The starting design was a 77-residue helical minibinder set against the strands and adjoining loops of large ribosomal subunit protein mL49 from Agaricomycetes.

Target sequence: MRPRGLLKNARALTTSSVAASSSAPLQLAYDVPRNSNGSLPVYTDIRNGGTRHLTLIRNVEGNATRLADDIQQTLFPADSSEAARLKIRVHQNRHLILSGGRWKHSVVEWLSTKGF

Starting binder sequence: PHHYSRAQRRAIRRIKRQMRRLLREVAVLEAEKEYYMAMADDPEARRRVAEIDAEIDRAYTRFFALMPQLDAVKAQQ

This is the structural model for those sequences.
């Protein structure tokens, strides 16, 4: 069920800019390349002491801070408890470290809806 | 595939132990950072936050350097 509606597909139909990074114009600021297995590079639950749940987005290209800001603003509704708990650290403009909950499924879905 | 050799399992455990130690270090630093961030108007607290952030960055640099090593060990036959 790929046709998400014209908002996302209109970019693919009219500008072909999706070919560059598969997202809206802001996608030109960052890219999230799939790993060598063809999967989105989203990892969780490293089992380090059991006191924290981390979700990692590895090897972001372009402006990782913009990716982090976009996720912070749009992953969950602004008034949700999830949005209040979500914390994102950007490491060396390359990796995102998400904490405050178990975010892997939400992040993978979010990236998929952006065309990654 | 599903089975790692004895040597691979040893290497995986050692690398994961190092990564876990680094994340515990970060957790301690994050708690300390939170304490000083609660003192938002104190310039000394702000300086301490910046120092703690630099330590967290160094710990994550080491952590992310270990991830491709772990991947490589898992990919061995």

All structures and binding changes described here were predicted by computation, and none was observed experimentally.

The binder's second helix lay across the target's strands, with Y60, F63, F64 and M67 covering a patch that included target L56, H91 and I97. Around them, binder E34 paired with target K87, D53 and D57 with target R89, and D71 with target R58. The first helix ran past the target loop around G49. Each variant was made from the best design available at that point, termed the parent.

## Variant 1: M19L and F64R

Binder M19, in the first helix, had no persistent target contact, whereas F64 nestled among target L56, H91, H95 and I97. Together, M19L and F64R were predicted to be severely damaging. The binder could not be placed reliably, plausibly because a charged arginine is costly to bury in a largely nonpolar site.

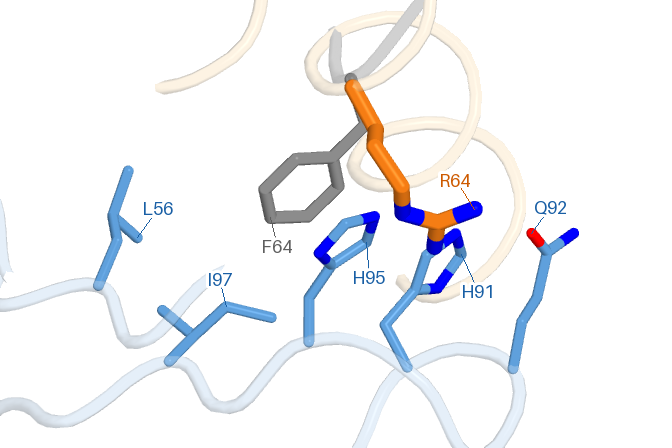
F64R overlaid on the parent's pose near target L56, H91, H95 and I97, with the old side chain gray, the new one orange and target residues blue. Dashes in these pictures mark polar contacts in a single prediction; a bond that most other predictions lack is treated as absent in the text.

## Variant 2: A27L and M67L

Leucine replaced both A27, which grazed target R52, and M67, which rested on target L56 and R58. The pair was predicted to be neutral. L27 packed against R52 and binder E30 gained a salt bridge to that arginine, while L67 retained only R58. Small gains and losses may have cancelled, and the parent was kept.

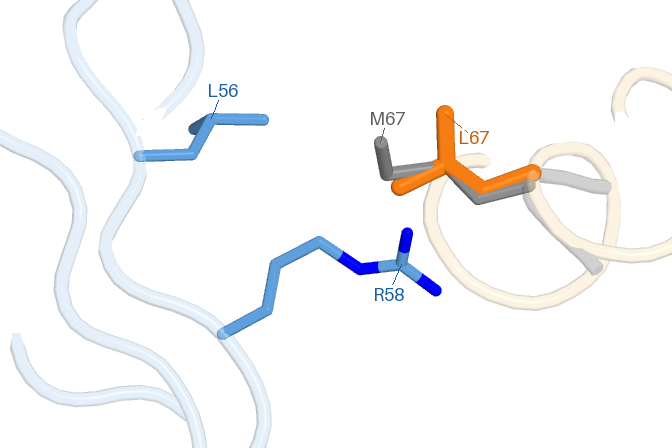
M67L beside target L56 and R58.

## Variant 3: R20S and L23I

In the first helix, R20 brushed target N48 and G49, and L23 lay against target I46 and L54. With R20S and L23I, the modelled interaction was essentially unchanged in strength. S20 met target R47, and I23 met R47, R52 and L54. Binder E30 also paired with R52, and F63 reached target D45. This edge appeared to accept alternative packing, but neither substitution was carried forward.

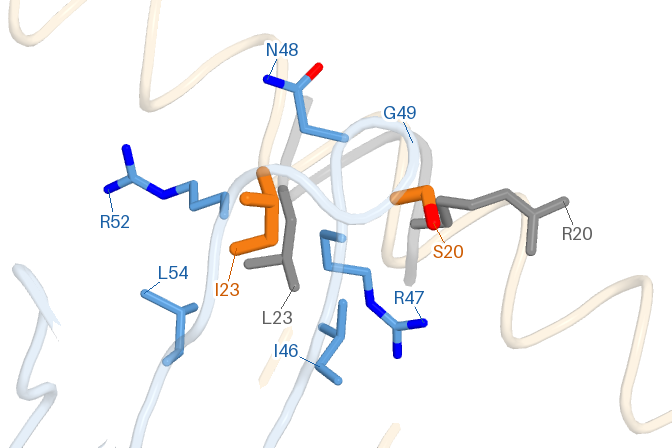
L23I and R20S with target I46, R47, N48, G49, R52 and L54.

## Variant 4: D53S and D57N

Binder D53 and D57 both formed salt bridges to target R89, and D53S and D57N removed their charges. The modelled interaction became weaker. N57 still hydrogen-bonded to R89, but S53 made no lasting contact and binder I56 lost its packing there. Neutral polar groups probably held the arginine less effectively than carboxylates.

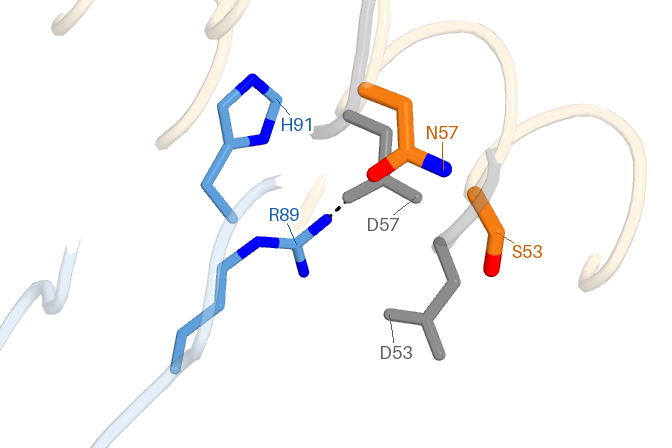
D57N and D53S near target R89 and H91.

## Variant 5: I12M, R20A, V49A and Y60W

Y60W enlarged a ring that lay on target R89, H91 and I97. It came with R20A, at the margin of the target loop, and with I12M and V49A, at positions lacking steady contact. The combination was predicted to be advantageous and became the parent.

W60 packed against target L54, H91 and I97, while binder L23 lost L54. None of the other new residues engaged the target consistently. Better coverage of the nonpolar surface by the broad indole was the likeliest explanation, although Y60W was not tested alone.

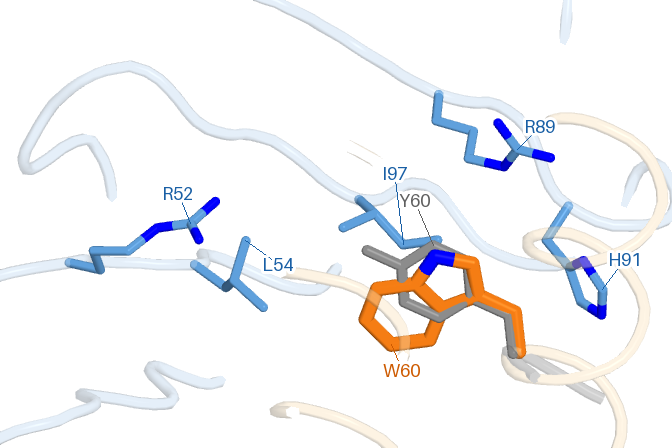
Y60W among target R52, L54, R89, H91 and I97.

## Variant 6: T61S and F64S

Serine replaced T61, which hydrogen-bonded to target H91 and Q92, and F64, which covered the patch around target L56 and I97. The prediction was strongly deleterious, and no dependable binding arrangement emerged. Serine preserves threonine's hydroxyl but little of phenylalanine's bulk, making lost packing at position 64 the more probable cause.

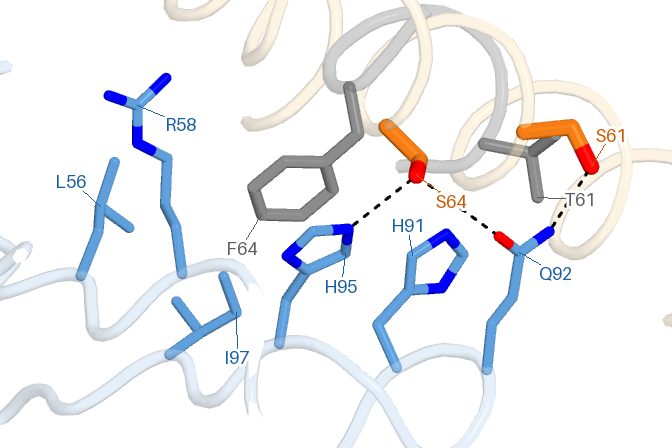
F64S and T61S with target L56, R58, H91, Q92, H95 and I97.

## Variant 7: P68T and D71S

Toward the end of the second helix, P68 and D71 only skimmed target R58 in this parent. P68T and D71S were predicted to be tolerated, without benefit, and were not retained. T68 remained at the fringe of R58, S71 had no steady partner, and binder L23 regained target L54. There was apparently little to lose at either position.

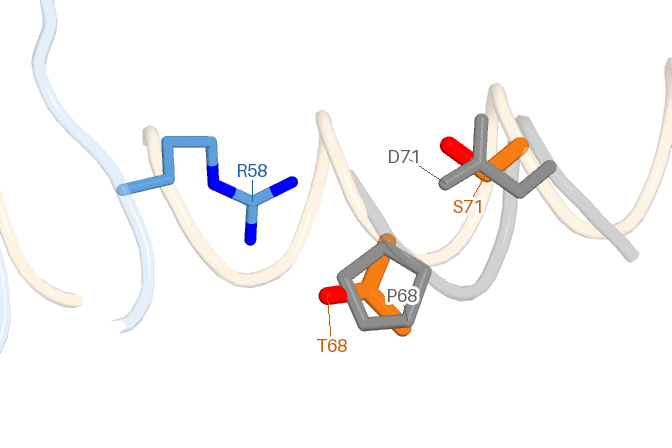
P68T and D71S beside target R58.

## Variant 8: A27D, E30Q, D53Y and D57L

A27D added an acid where alanine lightly touched target R47 and R52. E30Q removed the charge paired with R52, while D53Y and D57L removed those paired with target R89. The modelled interaction became far weaker, leaving the binder's position uncertain. Loss of charge pairing at both arginines was a reasonable explanation, and the effect of A27D could not be separated.

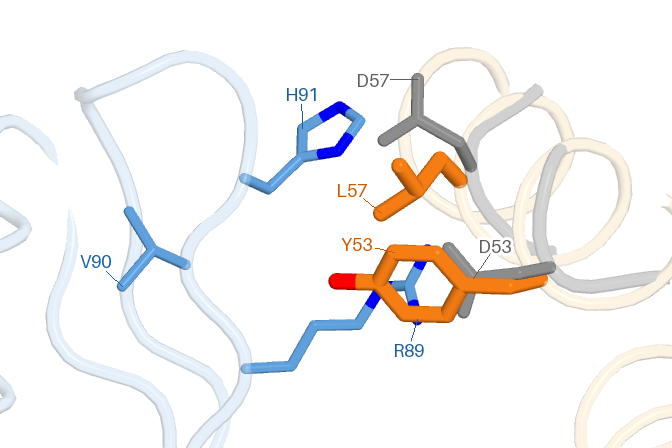
D53Y and D57L superimposed on the parent's pose, with target R89, V90 and H91.

## Variant 9: A27L and E30A

A27L enlarged the small residue near target R47 and R52, and E30A removed the carboxylate bridging to R52. This pair was predicted to be highly damaging. L27 packed on R52, but A30 hardly reached it. Because A27L had been tolerated in variant 2, albeit in another background, the lost salt bridge was the likelier cause.

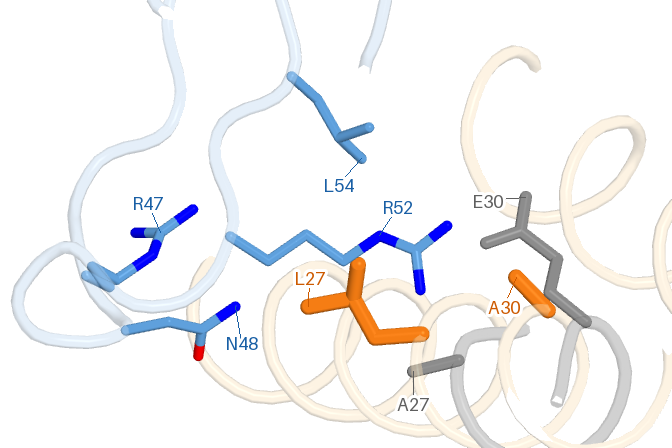
A27L and E30A facing target R47, N48, R52 and L54.

## Variant 10: I56L and F64N

I56L reshaped a side chain resting on target R89, and F64N put a small amide in place of the ring contacting target L56, H91, H95 and I97. A much weaker interaction was predicted. No trustworthy complex was available to explain it, but the polar replacement at position 64 was chemically the more drastic change.

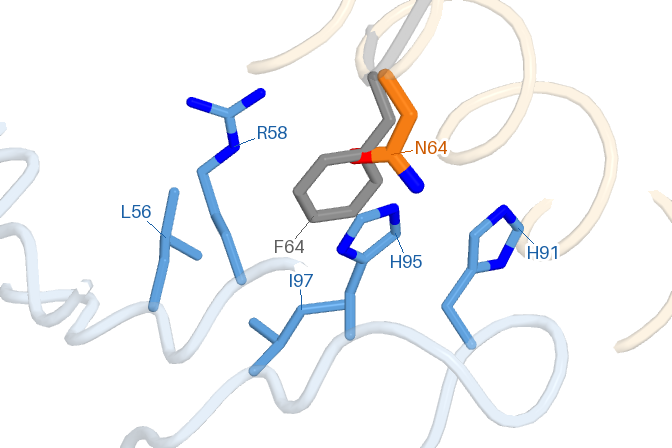
F64N overlaid on the parent's pose, with target L56, R58, H91, H95 and I97.

## Variant 11: A27F, D57L, F63L and D71L

Leucine replaced D57, a partner of target R89, as well as F63, which lay on target L56, and D71, at the edge of target R58. A27F added a ring near target R47 and R52. The set was predicted to be markedly deleterious, and its contacts could not be assigned. Lost charge pairing, reduced packing or crowding at the loop could each have contributed.

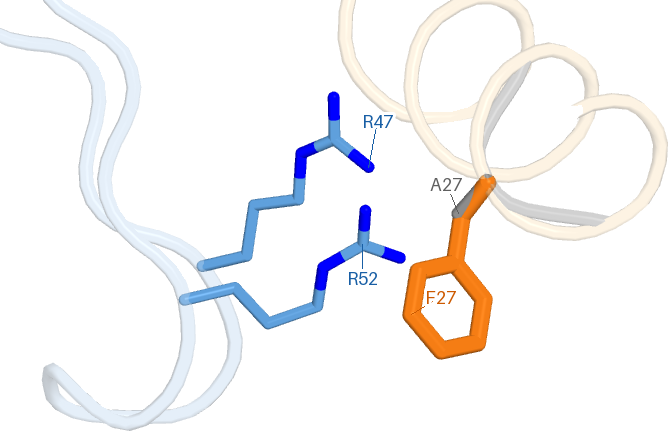
A27F placed on the parent's pose beside target R47 and R52.

## Variant 12: E30N, D53V, F64Y and M67H

E30N and D53V removed acids paired with target R52 and R89. F64Y added a hydroxyl to the ring over target L56 and I97, and M67H altered a residue lying against target R58. The modelled interaction weakened sharply, with no well-defined placement. Given the simultaneous loss of acids, this did not establish whether tyrosine alone would fit.

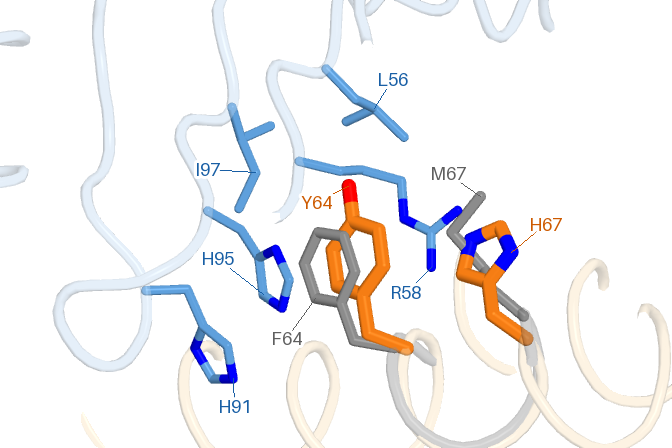
F64Y and M67H overlaid on the parent's pose, with target L56, R58, H91, H95 and I97.

## Variant 13: A27V, F63Y, F64M and D71F

F63Y and F64M changed the adjacent rings that shared target L56. A27V and D71F added nonpolar bulk at light contacts with target R47 and R52, and with R58, respectively. Severe damage to binding was predicted, and the binder's orientation was unresolved. Flexible methionine may have substituted poorly for a flat ring, though the other changes could also have been responsible.

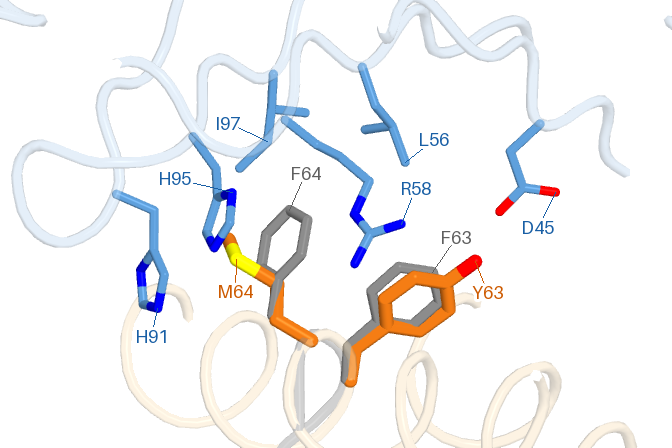
F64M and F63Y superimposed on the parent's pose, with target D45, L56, R58, H91, H95 and I97.

## Variant 14: A27E and P68D

A27E and P68D introduced acids where alanine had grazed target R47 and R52 and proline had grazed target R58. The pair was predicted to be strongly beneficial, and this variant became the parent.

E27 packed along target G50, T51 and R52 and hydrogen-bonded to T51, including its backbone. D68 formed a salt bridge with R58, and binder R24 settled against target G49. Both acids plausibly turned marginal contacts into polar anchors at opposite sides of the interface, and removing proline may also have favored the helix. Their separate contributions were unknown.

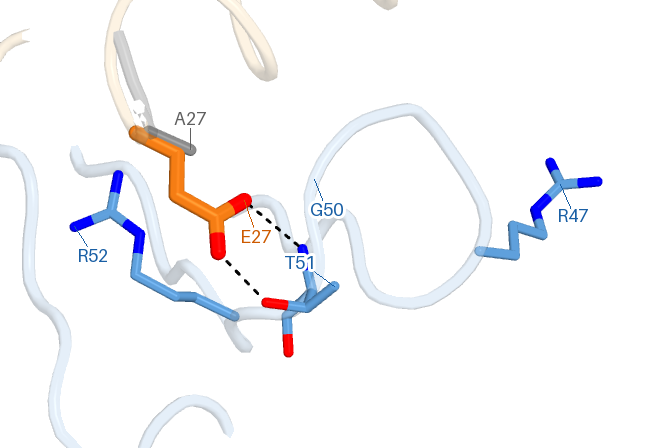
A27E with target R47, G50, T51 and R52.

## Variant 15: E44A and D53Q

Binder E44 had no stable target contact, while D53 was paired with target R89. E44A with D53Q was predicted to be deleterious. Neither new residue held a contact, and binder I56 again lost R89. New contacts from binder E30 to R89 and from M67 to target Y43 evidently did not compensate. As in variant 4, the result suggested a need for negative charge at position 53.

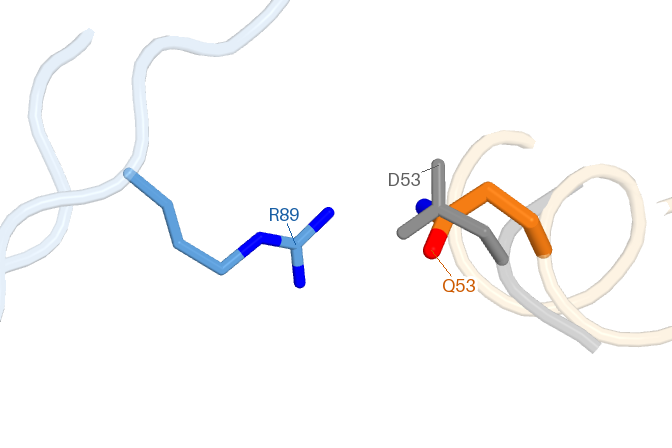
D53Q beside target R89.

## Variant 16: R24L, K33R, F63L and F64H

R24L changed a residue resting on target G49, and K33R kept a positive charge close to target R89. F63L and F64H replaced the rings over target L56 and its neighbors. The modelled interaction was far weaker, and no reliable complex was obtained. Smaller, more polar histidine may have suited position 64 poorly, although its effect was not isolated.

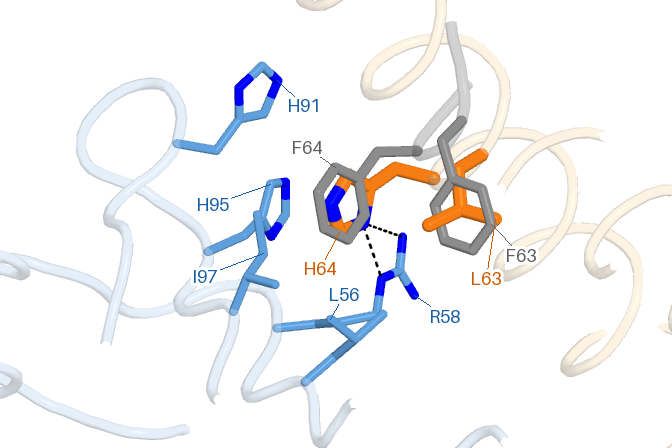
F64H and F63L with target L56, R58, H91, H95 and I97.

## The resulting design and the target's preferences

Variant 14 was the best design overall and was predicted to bind far better than the start. It carried I12M, R20A, A27E, V49A, Y60W and P68D.

Final binder sequence: PHHYSRAQRRAMRRIKRQMARLLREVEVLEAEKEYYMAMADDPEARRRAAEIDAEIDRAWTRFFALMDQLDAVKAQQ

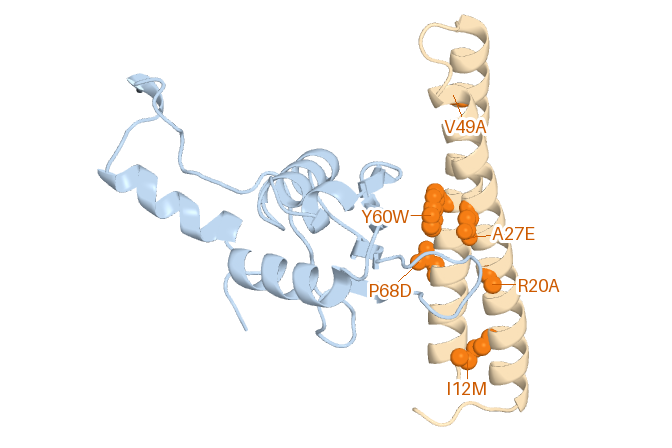
The final complex, with the target pale blue, the binder pale orange and side chains differing from the start shown as orange spheres.

The predictions favored an aromatic center bordered by acids. Binder W60 covered target H91 and I97, F63 lay on L56, and F64 contacted L56, H91, H95 and I97, while binder T61 supplied hydrogen bonds to H91 and Q92. Around this center, binder E30 paired with target R52, E34 with K87, D53 and D57 with R89, and D68 and D71 with R58. Glutamate at binder position 27 reached the target loop at T51.

The predictions argued against neutralizing binder positions 30, 53 or 57, or replacing F64. Every variant that did so fared worse, although each carried other substitutions too. Positions 20, 23, 67 and 71 accepted some changes, and added nonpolar bulk at position 27 brought no predicted gain in the combinations tried. At the basic rim of this site, the favored side chains were acids able to reach an arginine or a hydrogen-bonding partner.